Sequence edits in a minibinder against an Acinetobacter POTRA domain-containing protein

The target is a POTRA domain-containing protein from Acinetobacter.

Target sequence: MNFKIISSSITTLLLSLSIPSYATELDDYLIQNQLIEQNYKIKDSKNLDDVLNALSDEDSRVLPVQIDQNTVIEKIRLYHDHIDLEGIITSENFKQFSDSMGKEKTQQFLMQGMLENCGLIFENEFQRRNPYYVKMKLSSAEKVYELKLKNDQCQF

Starting binder sequence: DAFFELFKDGDPEALLNPDSEEFQEKLDEYASMMGFNFDDEDKSSIIYRLKRLFFHIYYRIFFQ

Here is the predicted structure of the unmutated complex.
């Protein structure tokens, strides 16, 4: 399920134009169902996890999916306090980069890339206004990169 | 590979910004080479966001 839970796209789009640009349709749905407060603070984490589990099941229907020439995504799970992502990097150029730089430096480059894309990772206000992180496991050849980015490391 | 050929002509500093118009143009060109069009993609989906994330990560790794 994409994040447009309200089925009428035209009506939903018009309502979104009157709201600050940072709130998503998922945030609005969660407020309407009393799972988060109007200030986006989590109110009911148990039922929020049930909603996010349903969204995760929908996103998982296409997995594993090759999203570009170099990347296969194997896992996408959303929780009230984090995102769990797993992927495989199949690029020979990435492998050569990783072999040359070593695991620690490669990890630092991957973390910097995530930091520059905080808005893409933490799309929803509830993910920005509560303690939240993304955990990403990327496998390349025989190496595994485990990355954790907390939202408090971001500037939104 | 096709990724490297996309960036031969781009402005490196503009392409470091994932919100830049030039980055978006290169992302669209890459999608076209892979046989799909981002205009038909649901831009609110997690898959679209992951495509953008990894495209930018790879650019930073290979062209810095």
């Amino acid at each position: 399920m994409n994040f447009k839970i309200i089925s009428s796209s035209i009506t939903t789009l018009l309502l979104s134009l009157s709201i600050p640009s940072y709130a998503t349709e998922l945030d609005d749905y969660l407020i309407q169902n009393q799972l988060i407060e109007q200030n986006y603070k989590i109110k009911d984490s148990k039922n929020l996890d049930d909603v996010l589990n349903a969204l995760s099941d929908e996103d998982s229907r296409v997995l594993p999916v090759q999203i570009d020439q170099n990347t296969v995504i194997e896992k996408i799970r959303l929780y009230h306090d984090h995102i769990d992502l797993e992927g495989i990097i199949t690029s020979e150029n990435f492998k050569q980069f990783s072999d040359s730089m070593g695991k620690e430096k490669t990890q630092q480059f991957l973390m910097q890339g995530m930091l520059e894309n905080c808005g893409l990772i933490f799309e929803n206000e509830f993910q920005r206004r509560n303690p939240y992180y993304v955990k990403m496991k990327l496998s390349s050849a025989e190496k595994v990169y485990e990355l954790k980015l907390k939202n408090d490391q971001c500037q939104f | 590979d096709a990724f490297f050929e996309l960036f031969k002509d781009g402005d490196p500093e503009a392409l470091l910004n994932p919100d830049s118009e030039e980055f978006q143009e290169k992302l669209d060109e890459y999608a076209s080479m892979m046989g799909f069009n981002f205009d038909d993609e649901d831009k609110s989906s997690i898959i679209y966001r992951l495509k953008r994330l990894f495209f930018h990560i790879y650019y930073r790794i290979f062209f810095q």

All structures and binding outcomes described here are computational predictions, not measurements.

Design 1 changes binder phenylalanine 4 to asparagine, phenylalanine 54 to histidine and isoleucine 57 to leucine, which seems to hurt predicted binding. Asn4 gives up contact with target Asn93, while Leu57 stays against target Gly113. His54 gains hydrogen bonds to target Asp68 and Thr71 but leaves Leu138, suggesting that polar bonds may not make up for lost hydrophobic contact here. The starting binder remains the parent sequence.

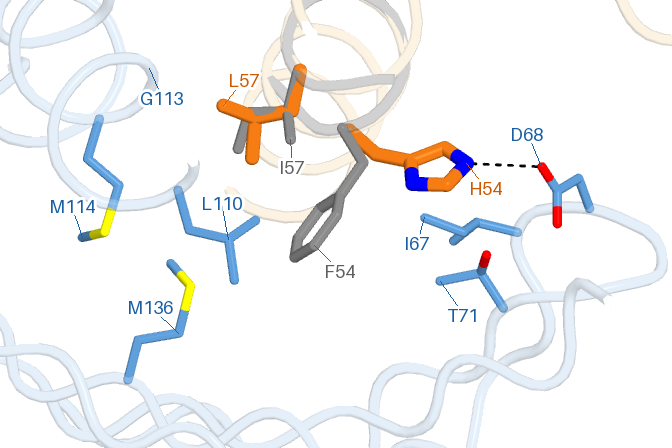
Phenylalanine 54 to histidine and isoleucine 57 to leucine near target Asp68, Thr71 and Gly113, with old side chains gray, new ones orange and target residues blue. Here and below, any dashes link polar atoms that lie close in one sampled model; the discussion ignores those that don't recur across predictions.

Design 2 changes leucine 53 to phenylalanine, isoleucine 61 to glutamate and phenylalanine 62 to methionine, and predicted binding holds. Phe53 trades target Ile121 for Met114 and Met136. Glu61 stays against target Phe94 and Phe97 and hydrogen-bonds to the Phe94 backbone, but Met62 loses target Asn93 and Phe94. Gains and losses may cancel, and the edits are dropped.

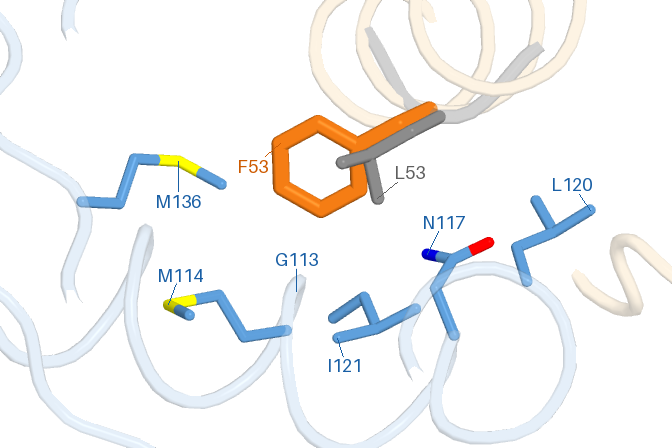
Leucine 53 to phenylalanine near target Met114, Asn117, Ile121 and Met136.

Design 3, with alanine 2 to lysine, lysine 51 to phenylalanine and isoleucine 61 to methionine, is expected to bind more tightly than the parent sequence. Lys2 makes fuller contact with target Gln69, and position 51 moves from target Ile67 to Asp68. Met61 adds target Phe109 to Phe94 and Phe97, plausibly because its flexible, nonpolar chain fits among the rings. No edit can be credited alone, and all three are carried forward.

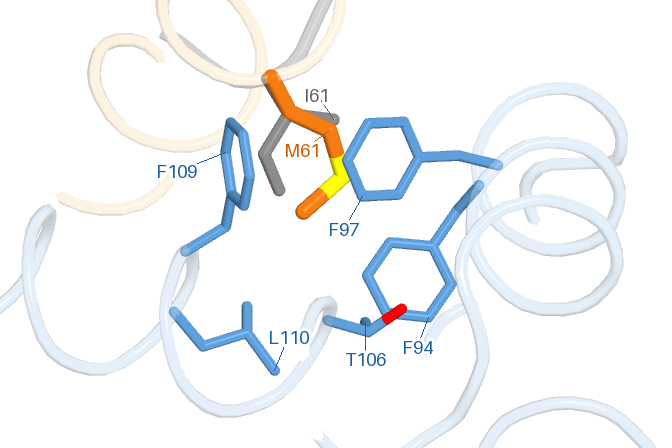
Isoleucine 61 to methionine near target Phe94, Phe97 and Phe109.

Under design 4, with asparagine 17 to aspartate, glutamate 29 to lysine and aspartate 42 to glutamate, the modelled interaction is essentially unaffected. None of these positions has a lasting target contact before or after, which probably explains the tolerance. The parent sequence is unchanged.

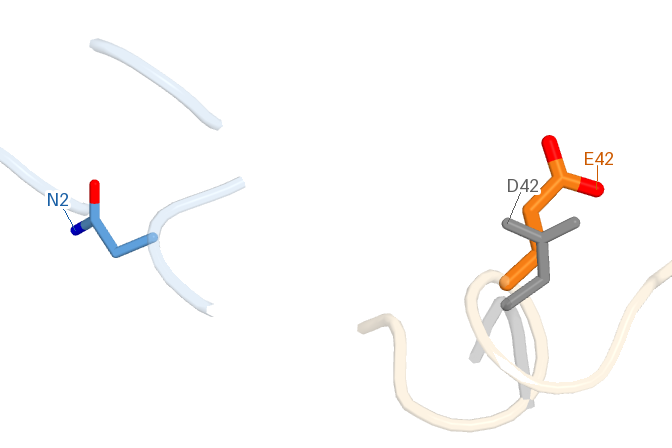
Aspartate 42 to glutamate, shown with target Asn2.

Design 5, with phenylalanine 4 to tyrosine, isoleucine 57 to valine and tyrosine 58 to tryptophan, likely ties with the parent sequence on predicted binding. Trp58 preserves the tyrosine's contacts with target Asn70, Thr71 and Ile89, adds a hydrogen bond to Asp68, and reaches Phe94 and Leu110. Val57 still meets target Gly113, but Tyr4 loses target Asn93, possibly offsetting a gain. The edits are not kept.

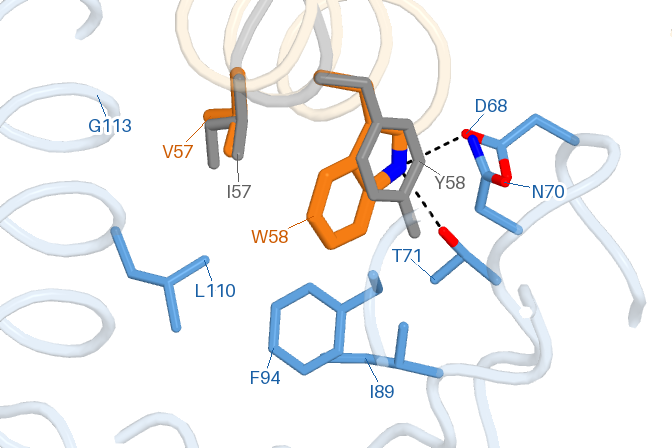
Tyrosine 58 to tryptophan and isoleucine 57 to valine near target Asp68, Thr71, Phe94 and Gly113.

Design 6 changes phenylalanine 7 to isoleucine, aspartate 42 to glutamate and tyrosine 58 to tryptophan, and the outcome is a predicted gain in binding. Positions 7 and 42 make no stable target contact. Trp58 again hydrogen-bonds to target Asp68 and Thr71 and extends to Phe94, while binder Asp1 and the Phe3 backbone gain hydrogen bonds to target Asn93 and Gln69, respectively. The larger ring may contribute, although design 5 had it without improving. This becomes the parent sequence.

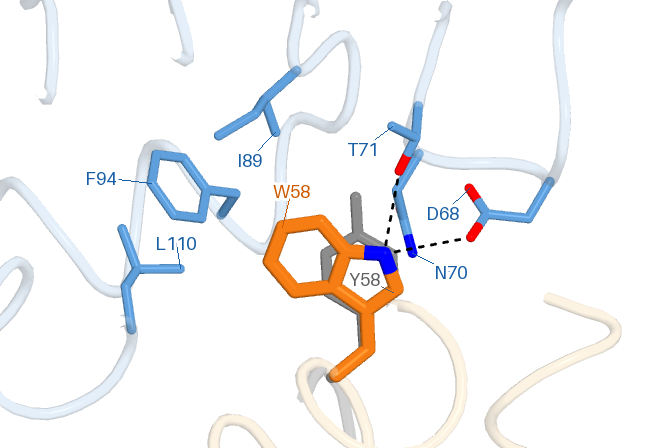
Tyrosine 58 to tryptophan near target Asp68, Thr71, Ile89 and Phe94.

Design 7 changes tyrosine 30 to phenylalanine, isoleucine 46 to leucine and methionine 61 to isoleucine, which seems to hurt predicted binding badly. Phe30, lacking a hydroxyl, loses the hydrogen bond to the target Gln69 backbone, and Ile61 loses target Phe94. Leu46 retains target Asp59 and Ile76, but nearby binder Arg49 and Leu50 lose their nonpolar contacts with target Leu120 and Leu85, respectively. The helix may sit less snugly, and the edits are discarded.

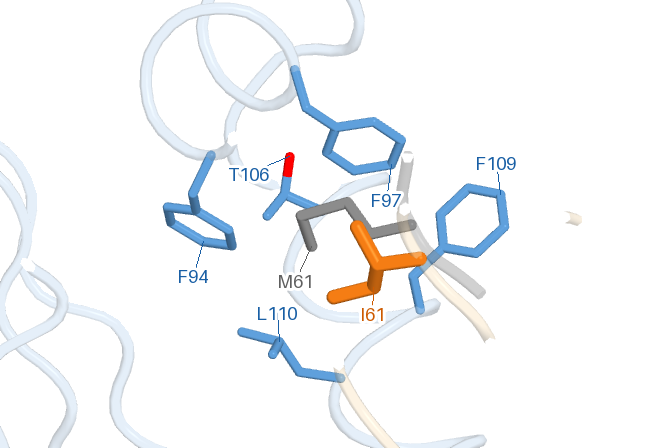
Methionine 61 to isoleucine near target Phe94, Phe97 and Leu110.

With alanine 14 to serine, tryptophan 58 to phenylalanine and methionine 61 to isoleucine, computed binding holds in design 8. Ser14 lies off the interface. Phe58 cannot hydrogen-bond to target Asp68 and Thr71 but retains Asn70, Ile89 and Phe94, so those bonds appear dispensable. Ile61 this time keeps all the methionine's partners, suggesting that it does not alone explain design 7. The parent sequence stands.

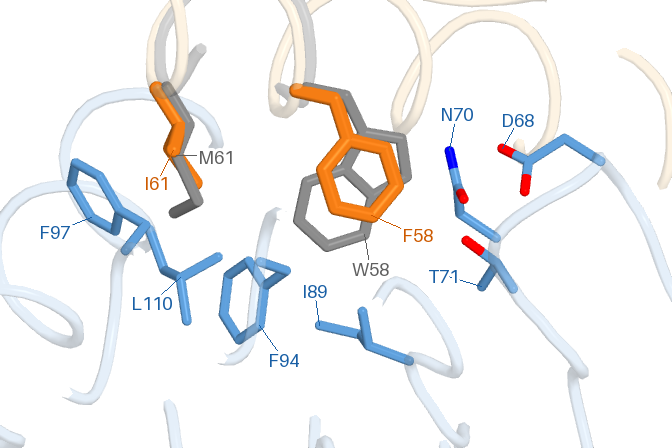
Tryptophan 58 to phenylalanine and methionine 61 to isoleucine near target Ile89, Phe94 and Phe97.

Design 9, with phenylalanine 36 to leucine and arginine 49 to phenylalanine, is expected to bind far less tightly than the parent sequence. Leu36 loses target Ile67. Arg49 formed a salt bridge with target Glu123 and a hydrogen bond to the Leu120 backbone, whereas Phe49 can form neither and finds no lasting partner. The binder shifts on the target, consistent with a lost anchor, and neither edit is kept.

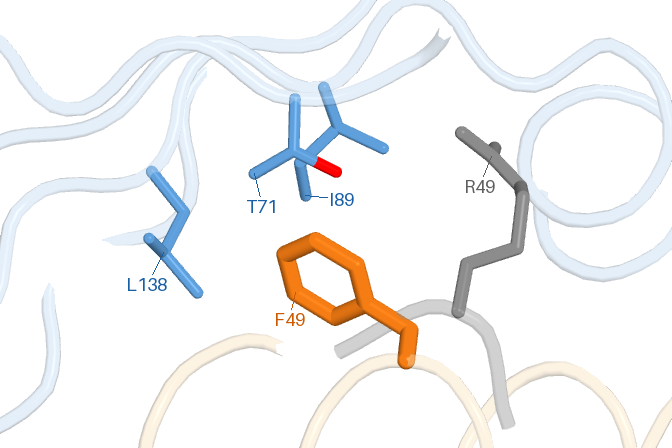
Arginine 49 to phenylalanine with target Thr71, Ile89 and Leu138, the old binder laid onto the new pose.

Under design 10, with proline 18 to glutamate and tryptophan 58 to phenylalanine, the modelled interaction is disfavoured. Phe58 retains target Ile89 and Phe94 but loses Asn70 and both hydrogen bonds. Position 18 only grazes target Glu116 and Asn117 in either form. Since design 8 tolerated Phe58, the cost may lie in removing a rigid loop proline or placing an acid near target Glu116. Both edits are dropped.

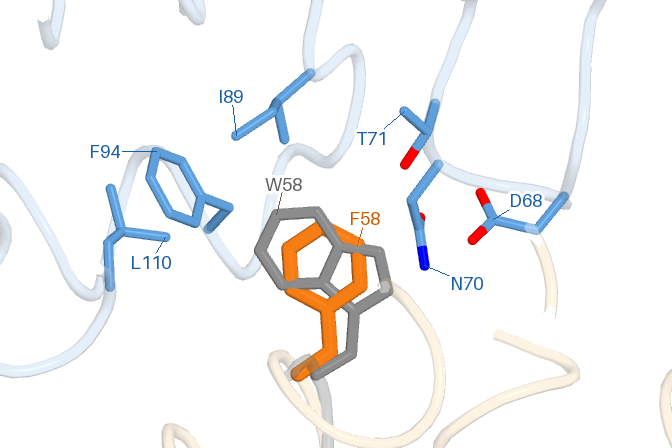
Tryptophan 58 to phenylalanine near target Asn70, Ile89 and Phe94.

Design 11, with arginine 49 to valine, phenylalanine 54 to serine and tryptophan 58 to arginine, likely loses heavily to the parent sequence on predicted binding. No reliable bound arrangement emerges, so new contacts cannot be assigned. The edits remove the salt bridge to target Glu123 and the rings covering target Met136, Leu138, Ile89 and Phe94, and any of these losses could matter. The design is set aside.

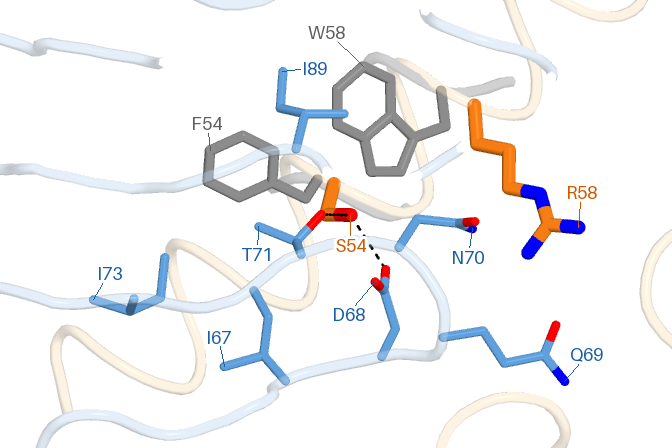
Phenylalanine 54 to serine and tryptophan 58 to arginine, shown with target Ile67, Thr71 and Ile89.

Design 12 changes isoleucine 47 to tryptophan, leucine 53 to asparagine and methionine 61 to phenylalanine, and the outcome is a large predicted loss of binding. Trp47 spreads from target Val62 onto Asp59, Leu63, Val65, Ile73 and Ile76. However, Asn53 leaves target Asn117 and Ile121 for Leu120, and Phe61 exchanges target Phe97 and Leu110 for Phe109. The polar asparagine may suit its site poorly, or the bulky rings may crowd the helix. None is retained.

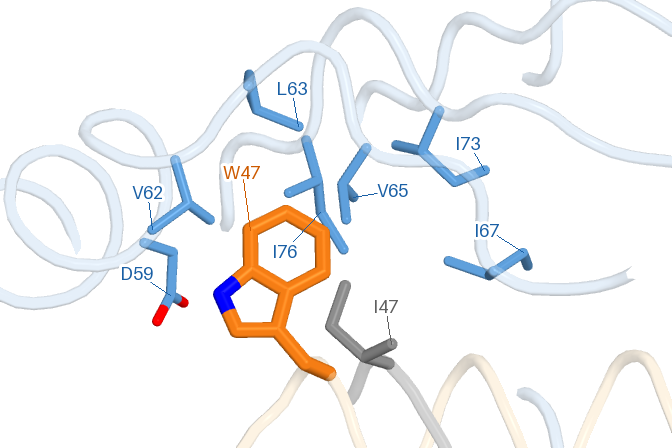
Isoleucine 47 to tryptophan near target Val62, Leu63, Val65, Ile73 and Ile76.

Design 13 changes leucine 50 to glutamine, phenylalanine 54 to glutamate and histidine 56 to phenylalanine, which seems to hurt predicted binding severely. The binder can no longer be placed with certainty. Leu50 sat against target Ile73, Ile76 and Leu85, and Phe54 against Ile67, Met136 and Leu138, surfaces where burying polar groups is probably costly. Phe56 also cannot reproduce the histidine's hydrogen bond to target Asn117. The edits are dropped.

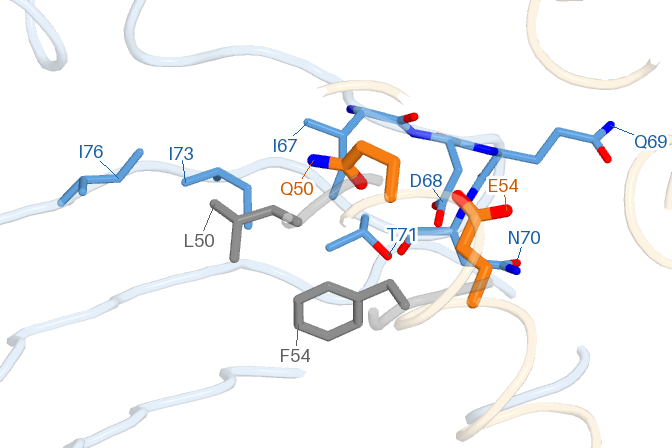
Phenylalanine 54 to glutamate and leucine 50 to glutamine near target Ile67, Ile73 and Ile76, with the variant laid onto the earlier design's pose.

With arginine 49 to lysine, histidine 56 to tyrosine and methionine 61 to asparagine, computed binding worsens in design 14. Lys49 keeps the salt bridge to target Glu123 but not the hydrogen bond to the Leu120 backbone, so charge may be only part of the arginine's role. Tyr56 hydrogen-bonds to target Glu116 instead of Asn117. The shorter Asn61 abandons target Phe94, Phe97 and Leu110, touching only Phe109. The parent sequence stays.

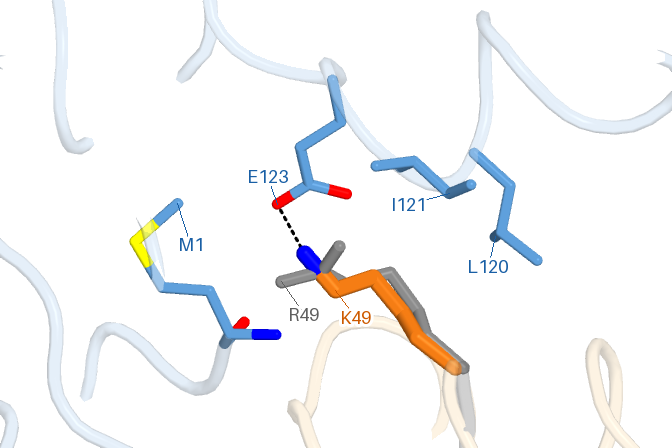
Arginine 49 to lysine near target Leu120 and Glu123.

Design 15, with tyrosine 30 to phenylalanine, phenylalanine 36 to tyrosine and phenylalanine 51 to leucine, is expected to bind about as well as the parent sequence. Phe30 loses its hydrogen bond to the target Gln69 backbone, while Tyr36 gains one to the target Gln66 backbone, perhaps an even exchange. Position 51 remains marginal. With Phe30 and Ile61 each tolerated elsewhere, suspicion for design 7 falls on Leu46 or the combination. These edits are not kept.

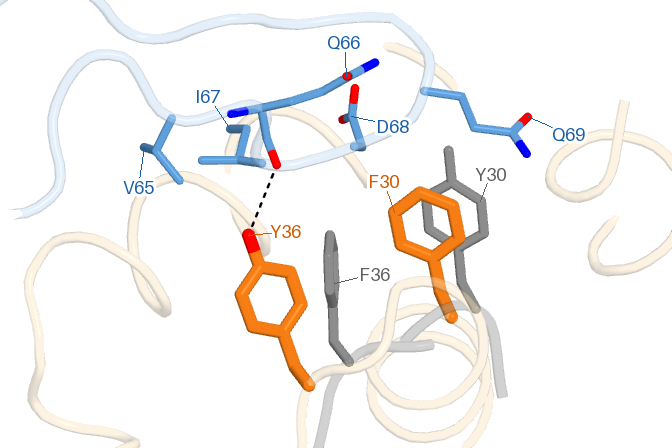
Phenylalanine 36 to tyrosine and tyrosine 30 to phenylalanine near target Gln66, Ile67 and Gln69.

Under design 16, with lysine 2 to glutamine, methionine 34 to tyrosine and glutamine 64 to tryptophan, the modelled interaction is largely unaffected. Tyr34 adds hydrogen bonds to target Gln69, and Trp64 reaches target Phe97, Met101 and Phe109. These gains may be offset at the binder's N-terminus, where Gln2 and Phe3 lose backbone hydrogen bonds to target Gln69. The parent sequence is retained.

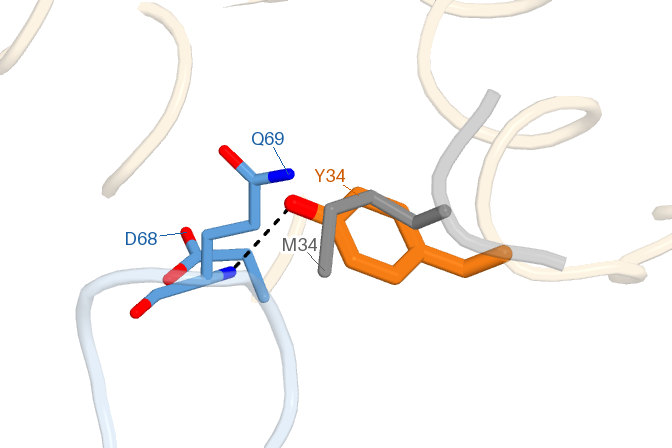
Methionine 34 to tyrosine near target Asp68 and Gln69.

Design 17, with glutamate 13 to aspartate and tryptophan 58 to phenylalanine, likely beats the parent sequence on predicted binding. Position 13 has no stable target contact. Phe58 again forgoes the hydrogen bonds but keeps target Asn70, Ile89 and Phe94. Binder Arg60 gains a hydrogen bond to the target Phe109 backbone, while binder Phe54 loses target Ile67 and Met136. Phe58 also appeared in designs 8 and 10 without benefit, and the contacts do not explain the difference. Both edits are kept.

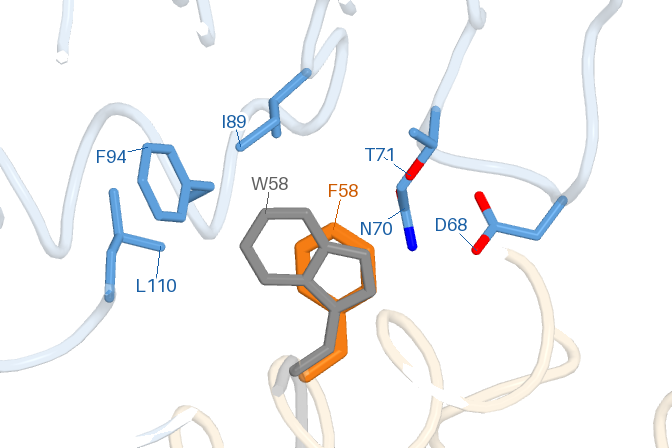
Tryptophan 58 to phenylalanine near target Asn70, Ile89 and Phe94.

Design 17 is the best overall and is predicted, with a confidently modelled interface, to bind far better than the starting binder. It differs from the start at Lys2, Ile7, Asp13, Glu42, Phe51, Phe58 and Met61.

Final binder sequence: DKFFELIKDGDPDALLNPDSEEFQEKLDEYASMMGFNFDDEEKSSIIYRLFRLFFHIFYRMFFQ

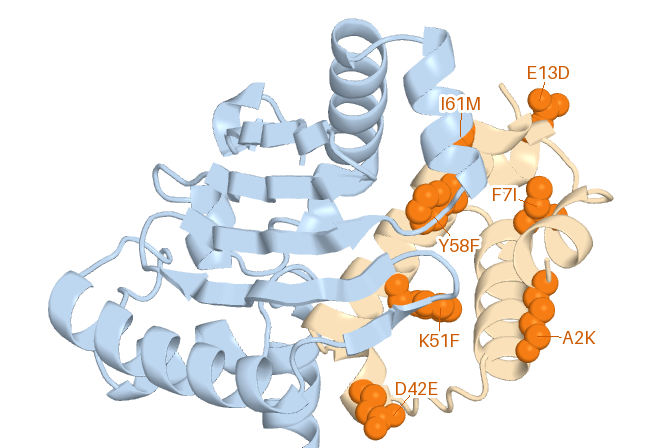
The final complex, with the target pale blue, the binder pale orange and side chains that differ from the start as orange spheres.

The predictions favor a binder whose last helix presents a hydrophobic face to this target. Binder Ile46 and Leu50 supply aliphatic chains around target Ile76, Leu53 sits beside target Asn117, and Phe54 covers target Thr71 and Leu138. Position 58 suits an aromatic ring near target Ile89 and Phe94, with hydrogen bonding optional. Position 61 suits methionine among target Phe94, Phe97 and Phe109, although isoleucine and glutamate can be tolerated. Along the polar edge, binder Arg49 pairs with target Glu123, His56 with target Asn117 and Arg60 with target Glu116, while binder Lys2, Phe3, Tyr30, Met34 and Phe36 engage target Ile67 to Gln69. Although edits always came in groups, the predictions argue against replacing Arg49, placing polar side chains at binder positions 50, 53 or 54, and assuming that extra contacts alone mean tighter binding.